# Reshaping a minibinder's interface with a DUF1642 protein

The target was a DUF1642 domain-containing protein from Lactobacillales.

Target sequence: MKHKLGDYLYKNGNIYKLVPHWENNFVSEFYSIFLEEATGKMFCSPYLIKDDDSSYNTATEEQIKKFDLSEKLYQ

Starting binder sequence: NSAADLTPAELAQVAILALQLIRRLKREGISKGTPAGRRARRIKRAMRANPAPGAEVGSEDDDEALDHLGVSVEAMRELYAPVRELARLLQ

Modelled complex:
């Protein structure tokens, strides 16, 4: 299954949200922001996540809710 | 635009822009002693001071390590103006 823009992923204690490329709409690789669950801190990651990287899991509904709450606090 | 108005997603784009500008300086051979070179060094140092968890901070000259580093949203908010200035210097 291939990851898409706006997907929420989970790996190694971090909840990722795939975000658009600044200049182009890449559909096979994505930038991300992520929430470190242990600390509640959010990070901007310039590392590209490939759409076929099966090492990332689909985030649960609880993880999505946690991410969205944290993202709102930065607005 | 004020950095205080930027969302985490917009700040991620600022981080990407910063890396693109740093790679451009290296590709074009712009000296570390120029205004653009000095600004890029400051940005790289600040990014390395605020790494994502589990990242290995590279040496000052290891621009490839920056591709894996990640930077806290708070740190990128502070870096917004410096990155815009670097972009201006490279126009």
């Amino acid at each position: 299954m291939k990851h898409k823009l706006g997907d929420y992923l989970y790996k190694n204690g971090n909840i990722y949200k795939l975000v658009p490329h600044w200049e182009n709409n890449f559909v096979s690789e994505f930038y991300s922001i992520f929430l470190e669950e242990a600390t509640g801190k959010m990070f901007c990651s310039p590392y590209l996540i490939k759409d076929d990287d099966s090492s990332y899991n689909t985030a649960t509904e609880e993880q999505i809710k946690k991410f969205d709450l944290s993202e709102k606090l930065y607005q | 635009n004020s950095a205080a108005d930027l969302t985490p997603a917009e700040l991620a784009q600022v981080a990407i822009l910063a890396l693109q500008l740093i790679r451009r300086l290296k590709r074009e051979g712009i000296s570390k002693g120029t205004p653009a070179g000095r600004r890029a060094r400051r940005i790289k140092r600040a990014m390395r001071a605020n790494p994502a968890p589990g990242a290995e901070v590279g040496s000052e000259d290891d621009d490839e390590a920056l591709d894996h580093l990640g930077v806290s949203v708070e740190a990128m908010r502070e870096l917004y103006a410096p990155v815009r200035e670097l972009a201006r210097l490279l126009q």

Every structure and outcome here was computed, and none was measured.

## The first helix and its partners across the interface

The first mutant changed binder glutamine 13 to methionine and arginine 77 to asparagine. Gln13, in helix 1, had hydrogen-bonded to the target backbone at Pro20 and Trp22, while Arg77, in helix 4, did so at Tyr74. The predicted interface became weaker than that of the starting design, which remained the reference. No reliable pose emerged, though losing backbone bonds at separate sites may have contributed.

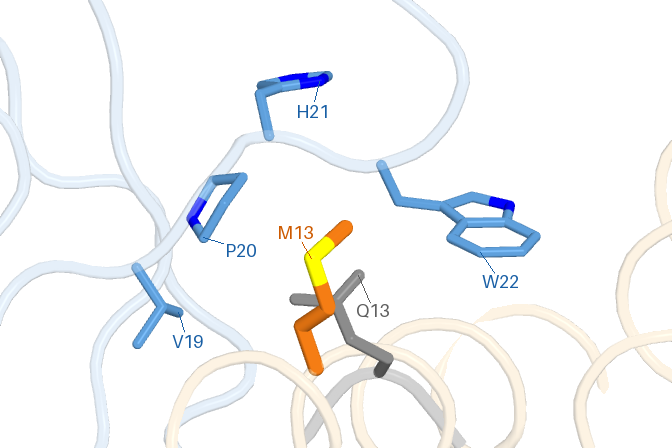
Glutamine 13 to methionine beside target Pro20, His21 and Trp22, with the old side chain gray, the new one orange and the target's residues blue. In every panel, a dashed line is a polar contact in that particular model; the text follows the consensus of the predictions, so the two can differ.

Next came proline 8 to tryptophan with alanine 12 to threonine. Pro8 had rested against target Ile33, Glu71 and Tyr74, and Ala12 against Cys44. With both in the sequence, predicted affinity was lower. The binder could not be placed with confidence; perhaps this end of helix 1 lay too close to the target for larger residues.

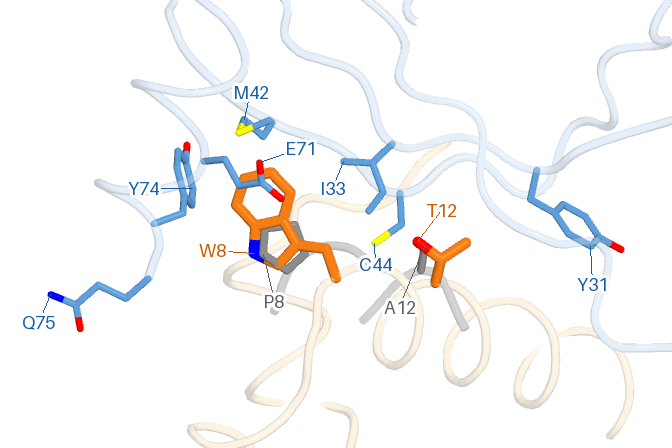
Proline 8 to tryptophan and alanine 12 to threonine, near target Ile33, Cys44 and Tyr74.

Leucine 19 to valine was paired with aspartate 67 to glycine. Leu19 had lain against target Pro46, while Asp67, in helix 3, only grazed Pro46 and Tyr47. The model left the interface about as strong as before, and the reference stayed. Val19 scarcely reached Pro46 and Gly67 remained peripheral, suggesting that neither original side chain was essential.

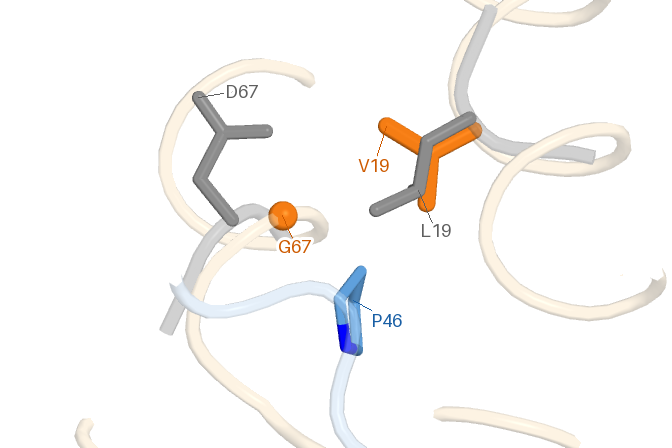
Aspartate 67 to glycine and leucine 19 to valine, with target Pro46.

Leucine 6 to histidine altered a loop residue that brushed target Tyr74, and alanine 12 to isoleucine enlarged the side chain facing Cys44. By the model's reckoning, this mutant was a weaker binder than the reference. Its pose was uncertain, but a branched residue may have been hard to fit where a methyl group had sat.

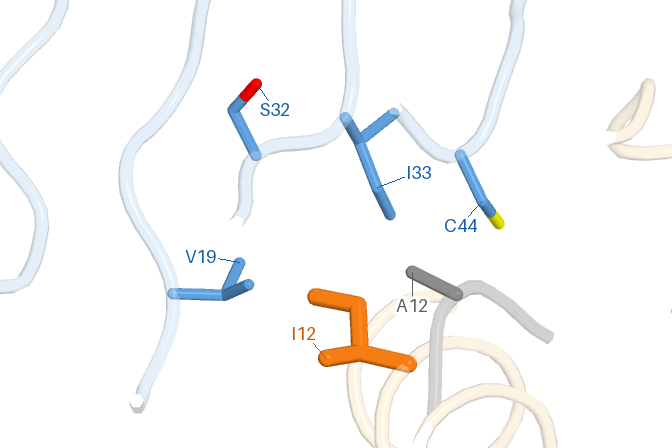
Alanine 12 to isoleucine, near target Val19, Ile33 and Cys44.

Glutamine 13 to methionine returned, now with alanine 15 to isoleucine. Gln13 had bonded to the target backbone around Trp22, and Ala15 had just reached target Cys44. Predicted binding was roughly preserved, and the reference was kept. The placement was unreliable, so the contacts offered no explanation.

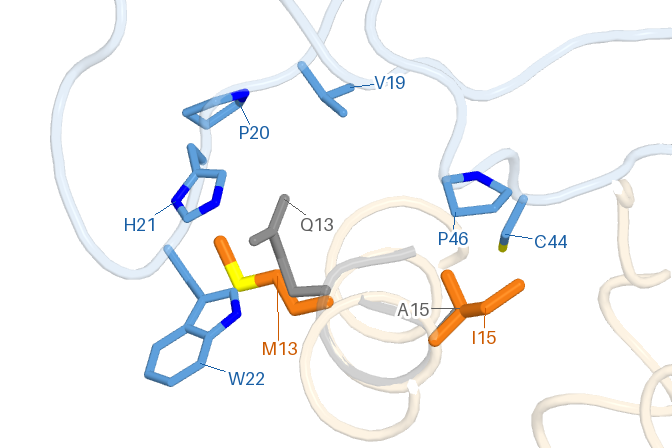
Glutamine 13 to methionine and alanine 15 to isoleucine, with target Trp22, Cys44 and Pro46.

Another mutant combined alanine 9 to lysine with alanine 52 to valine. Ala9 had skimmed target Ile33, while Ala52, in a loop, nestled against Phe34 and Phe43. Under these substitutions the modelled interface weakened. Without a dependable pose, crowding at the phenylalanines could not be distinguished from an awkwardly placed charge.

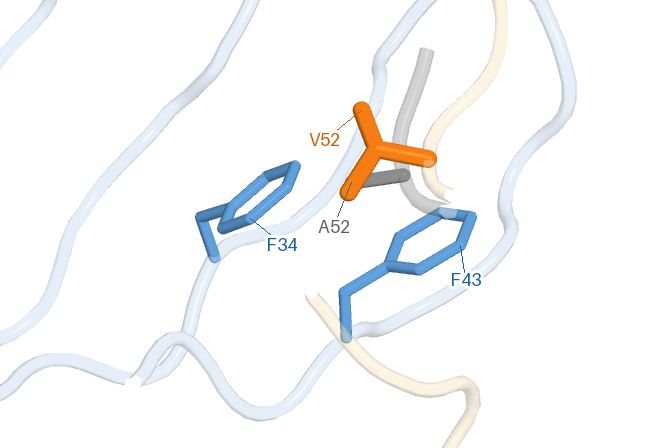
Alanine 52 to valine, beside target Phe34 and Phe43.

Glutamine 13 to lysine and glutamine 20 to methionine both faced the target loop carrying His21 and Trp22, which Gln13 bonded to and Gln20 hardly met. Expected affinity was essentially unchanged, and neither substitution was kept. Both new side chains leaned on Trp22, while the hydrogen bonds from position 13 disappeared, as did binder Met76's contact with target Cys44. Added packing on the indole may have offset those losses.

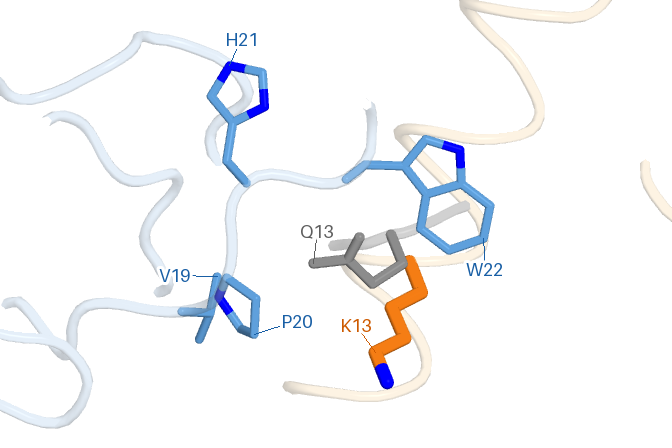
Glutamine 13 to lysine, beside target Pro20, His21 and Trp22.

## Around the target's Met42 to Ser45 strand and Tyr74

In helix 4, glutamate 74 to aspartate was joined by arginine 77 to glutamate. Both original residues had hydrogen-bonded to target Tyr74, Arg77 to its backbone. The model indicated a weakened interface. The pose was unresolved, but aspartate has less reach, and glutamate cannot replace arginine as a hydrogen-bond donor.

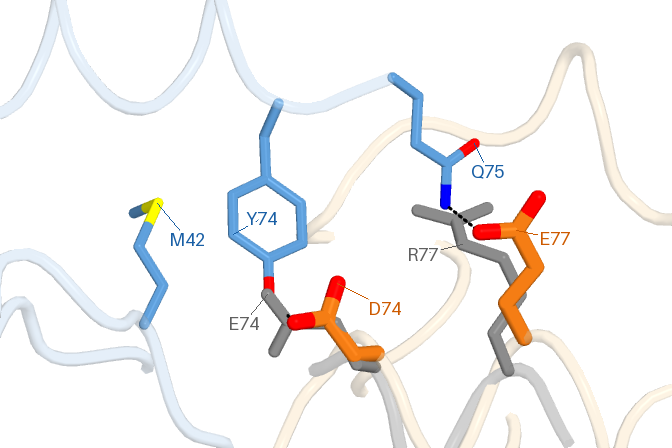
Glutamate 74 to aspartate and arginine 77 to glutamate, near target Met42, Tyr74 and Gln75.

Valine 71 to isoleucine came with valine 73 to tyrosine. These valines had paired backbone to backbone with target Cys44 and Met42 respectively, and Val73 also fitted against Met42, Phe43 and Tyr74. The mutant was computed to bind more weakly than the reference. No convincing pose was found; added bulk may have held the backbones apart.

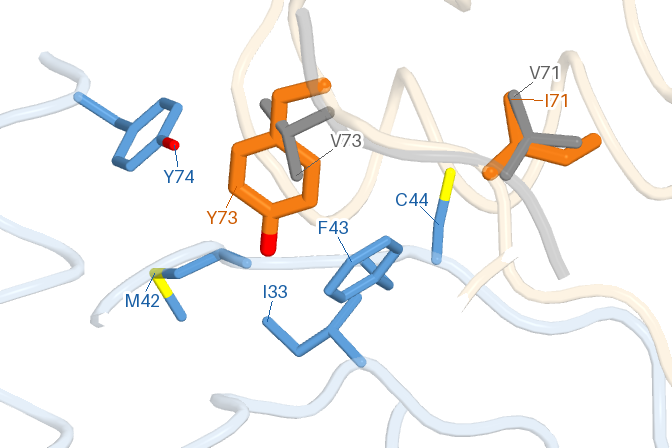
Valine 73 to tyrosine and valine 71 to isoleucine, along target Met42, Phe43 and Cys44.

Leucine 17 to tryptophan and serine 72 to methionine replaced residues that had touched target Trp22 and Phe43 respectively. The predicted consequence was weakened binding. Both added volume beside an aromatic ring, but the doubtful pose left the cause open.

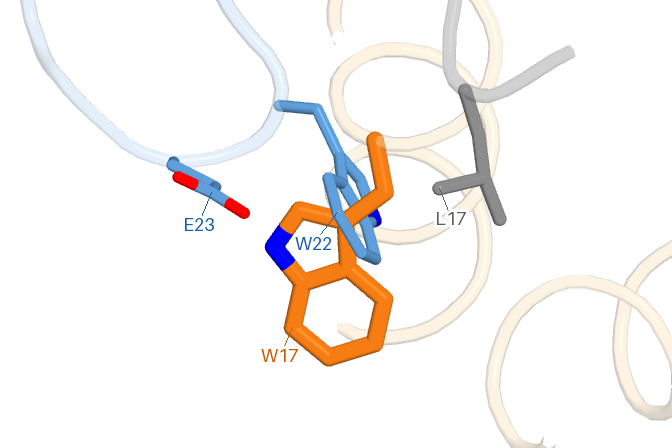
Leucine 17 to tryptophan, superposed on the earlier design's pose, with target Trp22 and Glu23.

Leucine 11 to arginine was tried alone, at a helix 1 position in only glancing contact with target Cys44. The predicted interface became weaker. There was no trustworthy pose, and so slight an original contact hardly explained the loss. The charge may have been unwelcome, or the leucine may have supported the binder's own fold.

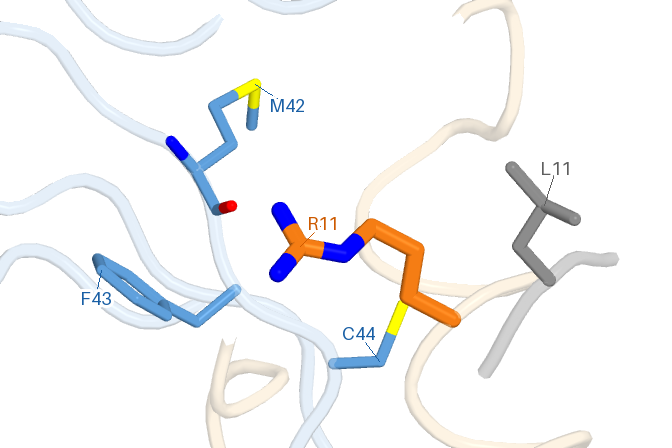
Leucine 11 to arginine, superposed on the earlier design's pose, with target Met42, Phe43 and Cys44.

Proline 8 to histidine was then combined with valine 73 to tyrosine. Both old residues had touched target Tyr74, with Pro8 also on Ile33 and Val73 paired to Met42. Once these were in place, computed affinity fell. The binding arrangement was unclear, though both positions plausibly preferred compact side chains to aromatic ones.

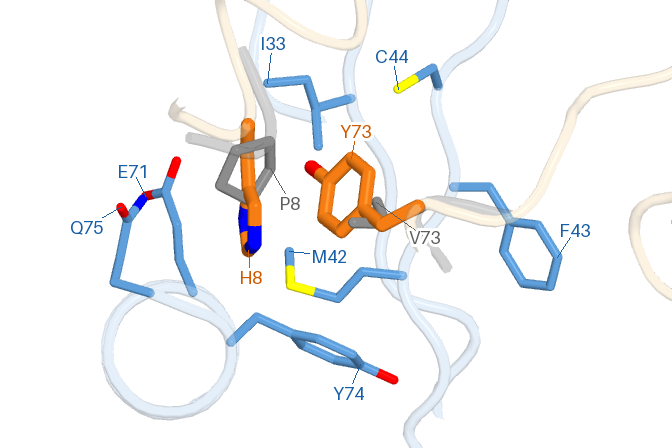
Valine 73 to tyrosine and proline 8 to histidine, near target Ile33, Met42 and Tyr74.

## The flanking contacts

Glutamine 20 to valine accompanied proline 53 to aspartate. Gln20 had grazed target His21 and Trp22, and the loop residue Pro53 had covered Phe34, Glu36 and Phe43. The model left interface strength about level, so the reference stood. Val20 settled on Trp22, and Asp53 made a backbone hydrogen bond to Glu36 while bringing like charges together. Binder Pro8 also lost target Tyr74, and the gains and costs may have cancelled.

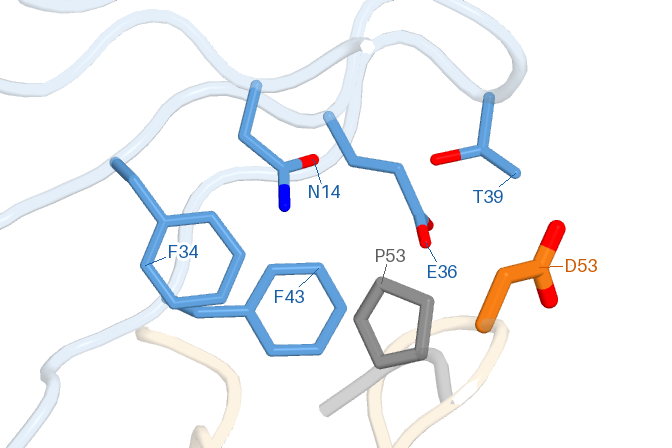
Proline 53 to aspartate, near target Phe34, Glu36 and Phe43.

Arginine 77 to alanine, by itself, removed the side chain bonded to the backbone of target Tyr74. This mutant was predicted to bind about as well as the reference and was not adopted. Ala77 made no lasting contact, and binder Met76 left target Cys44. The arginine's bond therefore seemed dispensable, and its loss alone was unlikely to explain the earlier mutants at this position.

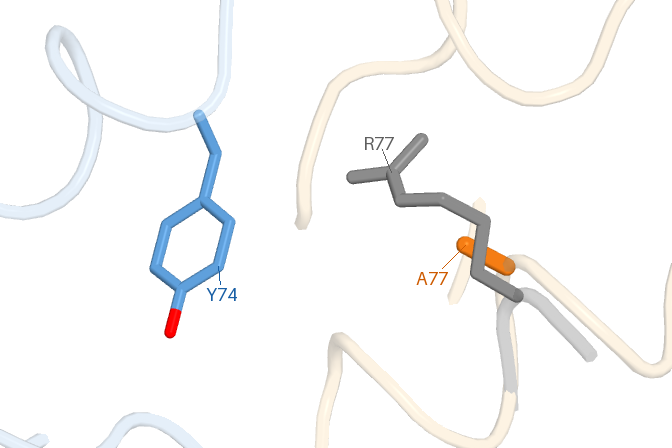
Arginine 77 to alanine, beside target Tyr74.

## The surface around target Cys44 and Pro46

Alanine 9 to methionine and alanine 12 to tryptophan enlarged residues that had brushed target Ile33 and sat on Cys44 respectively. The computed result was weakened binding. The pose was again uncertain. Every larger residue at position 12 had now accompanied a loss, suggesting limited room, although none was tested alone.

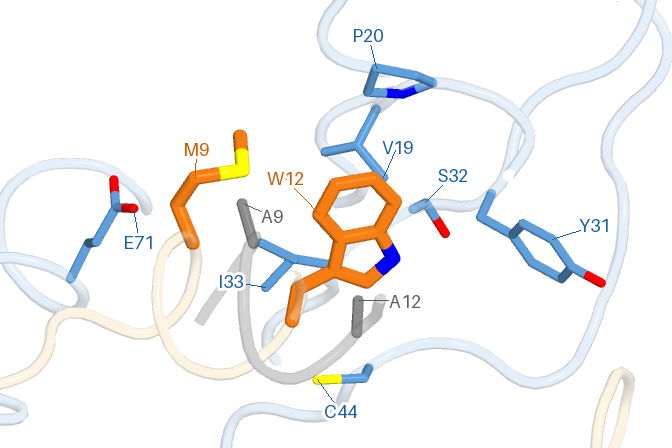
Alanine 12 to tryptophan and alanine 9 to methionine, near target Tyr31, Ile33 and Cys44.

Alanine 15 to glutamine lengthened a helix 1 side chain that had only just reached target Cys44. Under this single substitution the predicted interface became far stronger, and the mutant became the reference. Gln15 lay across target Cys44 and Pro46, although binder Pro8 lost touch with target Tyr74. Glutamine probably filled a gap that alanine left open, with a reach that the shorter, branched isoleucine had lacked.

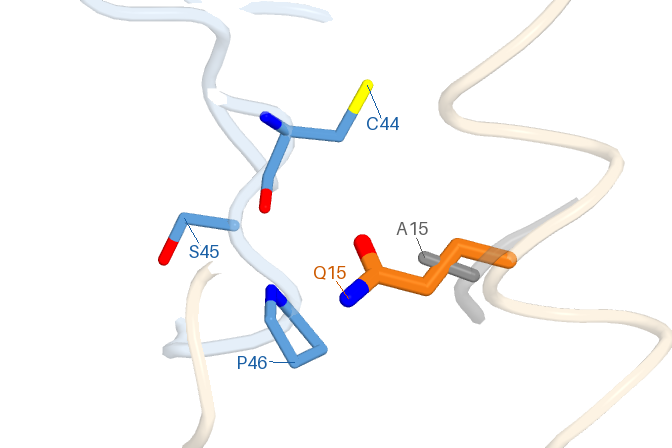
Alanine 15 to glutamine, beside target Cys44, Ser45 and Pro46.

On that background came isoleucine 16 to tyrosine and valine 73 to methionine. Ile16 had contacted target Tyr31 and Pro46, while Val73 lay against Met42, Phe43 and Tyr74. Predicted affinity was far lower, and the Gln15 reference was retained. Yet Tyr16 and binder Gln20 both gained target Trp22, and Met73 added Ile33 and Cys44 while keeping its backbone bond. The contacts did not explain the drop, though the bulk may have introduced strain.

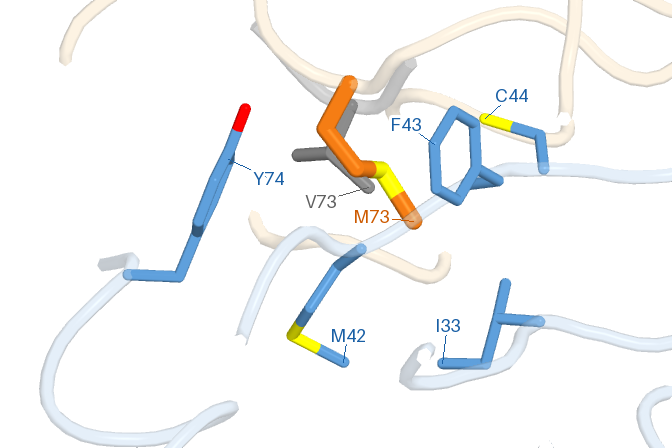
Valine 73 to methionine, among target Ile33, Met42, Phe43, Cys44 and Tyr74.

Valine 71 to tryptophan changed only the loop residue whose backbone paired with target Cys44. According to the model, it weakened the interface greatly. No secure pose remained, and I suspect the large indole left too little room for that close backbone approach.

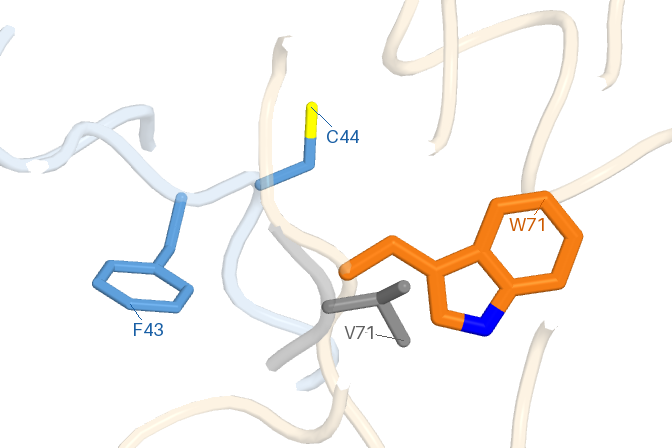
Valine 71 to tryptophan, beside target Phe43 and Cys44.

Glutamine 13 to arginine was combined with glycine 70 to proline. In this reference Gln13 simply rested on target Trp22, and Gly70 skimmed Cys44, Ser45 and Pro46. By the model's reckoning, the mutant was a stronger binder, and it became the reference. Arg13 stayed on Trp22, while Pro70 met target Phe34 and Ser45. Binder Ala12 gained target Trp22, Ile16 reached target Glu23, and binder Arg23 formed a salt bridge with that glutamate. Proline may have stiffened its loop while adding packing, and arginine can lie favorably against an indole, but neither substitution could be credited alone.

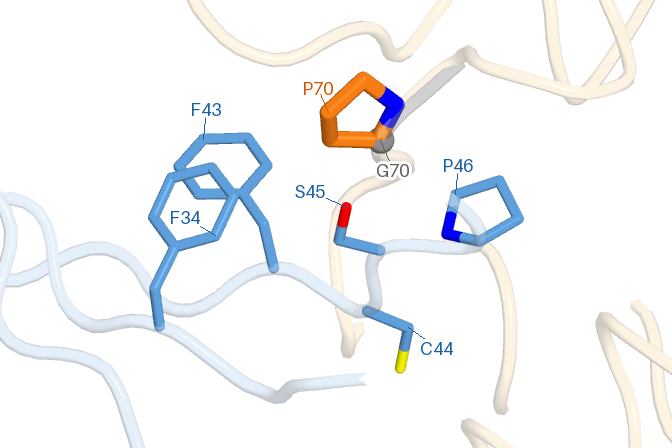
Glycine 70 to proline, near target Phe34, Ser45 and Pro46.

## The interface as a whole

The best design carried alanine 15 to glutamine, glutamine 13 to arginine and glycine 70 to proline. Its interface was modelled with confidence, and its predicted binding was far better than at the start.

Final binder sequence: NSAADLTPAELARVQILALQLIRRLKREGISKGTPAGRRARRIKRAMRANPAPGAEVGSEDDDEALDHLPVSVEAMRELYAPVRELARLLQ

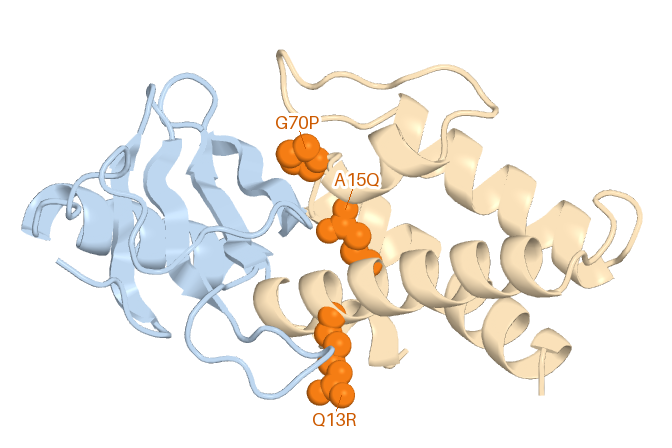
The final complex, with the target pale blue, the binder pale orange and the side chains that differ from the start as orange spheres.

The predictions favored a binder that paired its backbone with target Met42 and Cys44 through compact valines at 73 and 71, while helix 1 covered target Trp22, Tyr31, Cys44 and Pro46. The clearest gain came from a longer, flexible glutamine at binder position 15. On the less certain evidence of paired substitutions, they also favored proline at 8 and 70, alanine at 12 and 52, and aliphatic Ile16. Position 13 accepted long side chains able to lie on target Trp22, and binder Arg23 supplied a complementary charge for target Glu23.

Binder positions 19, 20, 53, 67 and 77 each tolerated at least one change. The predictions argued against arginine at 11, tryptophan at 71 and, more tentatively, added bulk at 8, 12 and 73. They tended to favor filling space beside the target strand while keeping the residues already close to it small.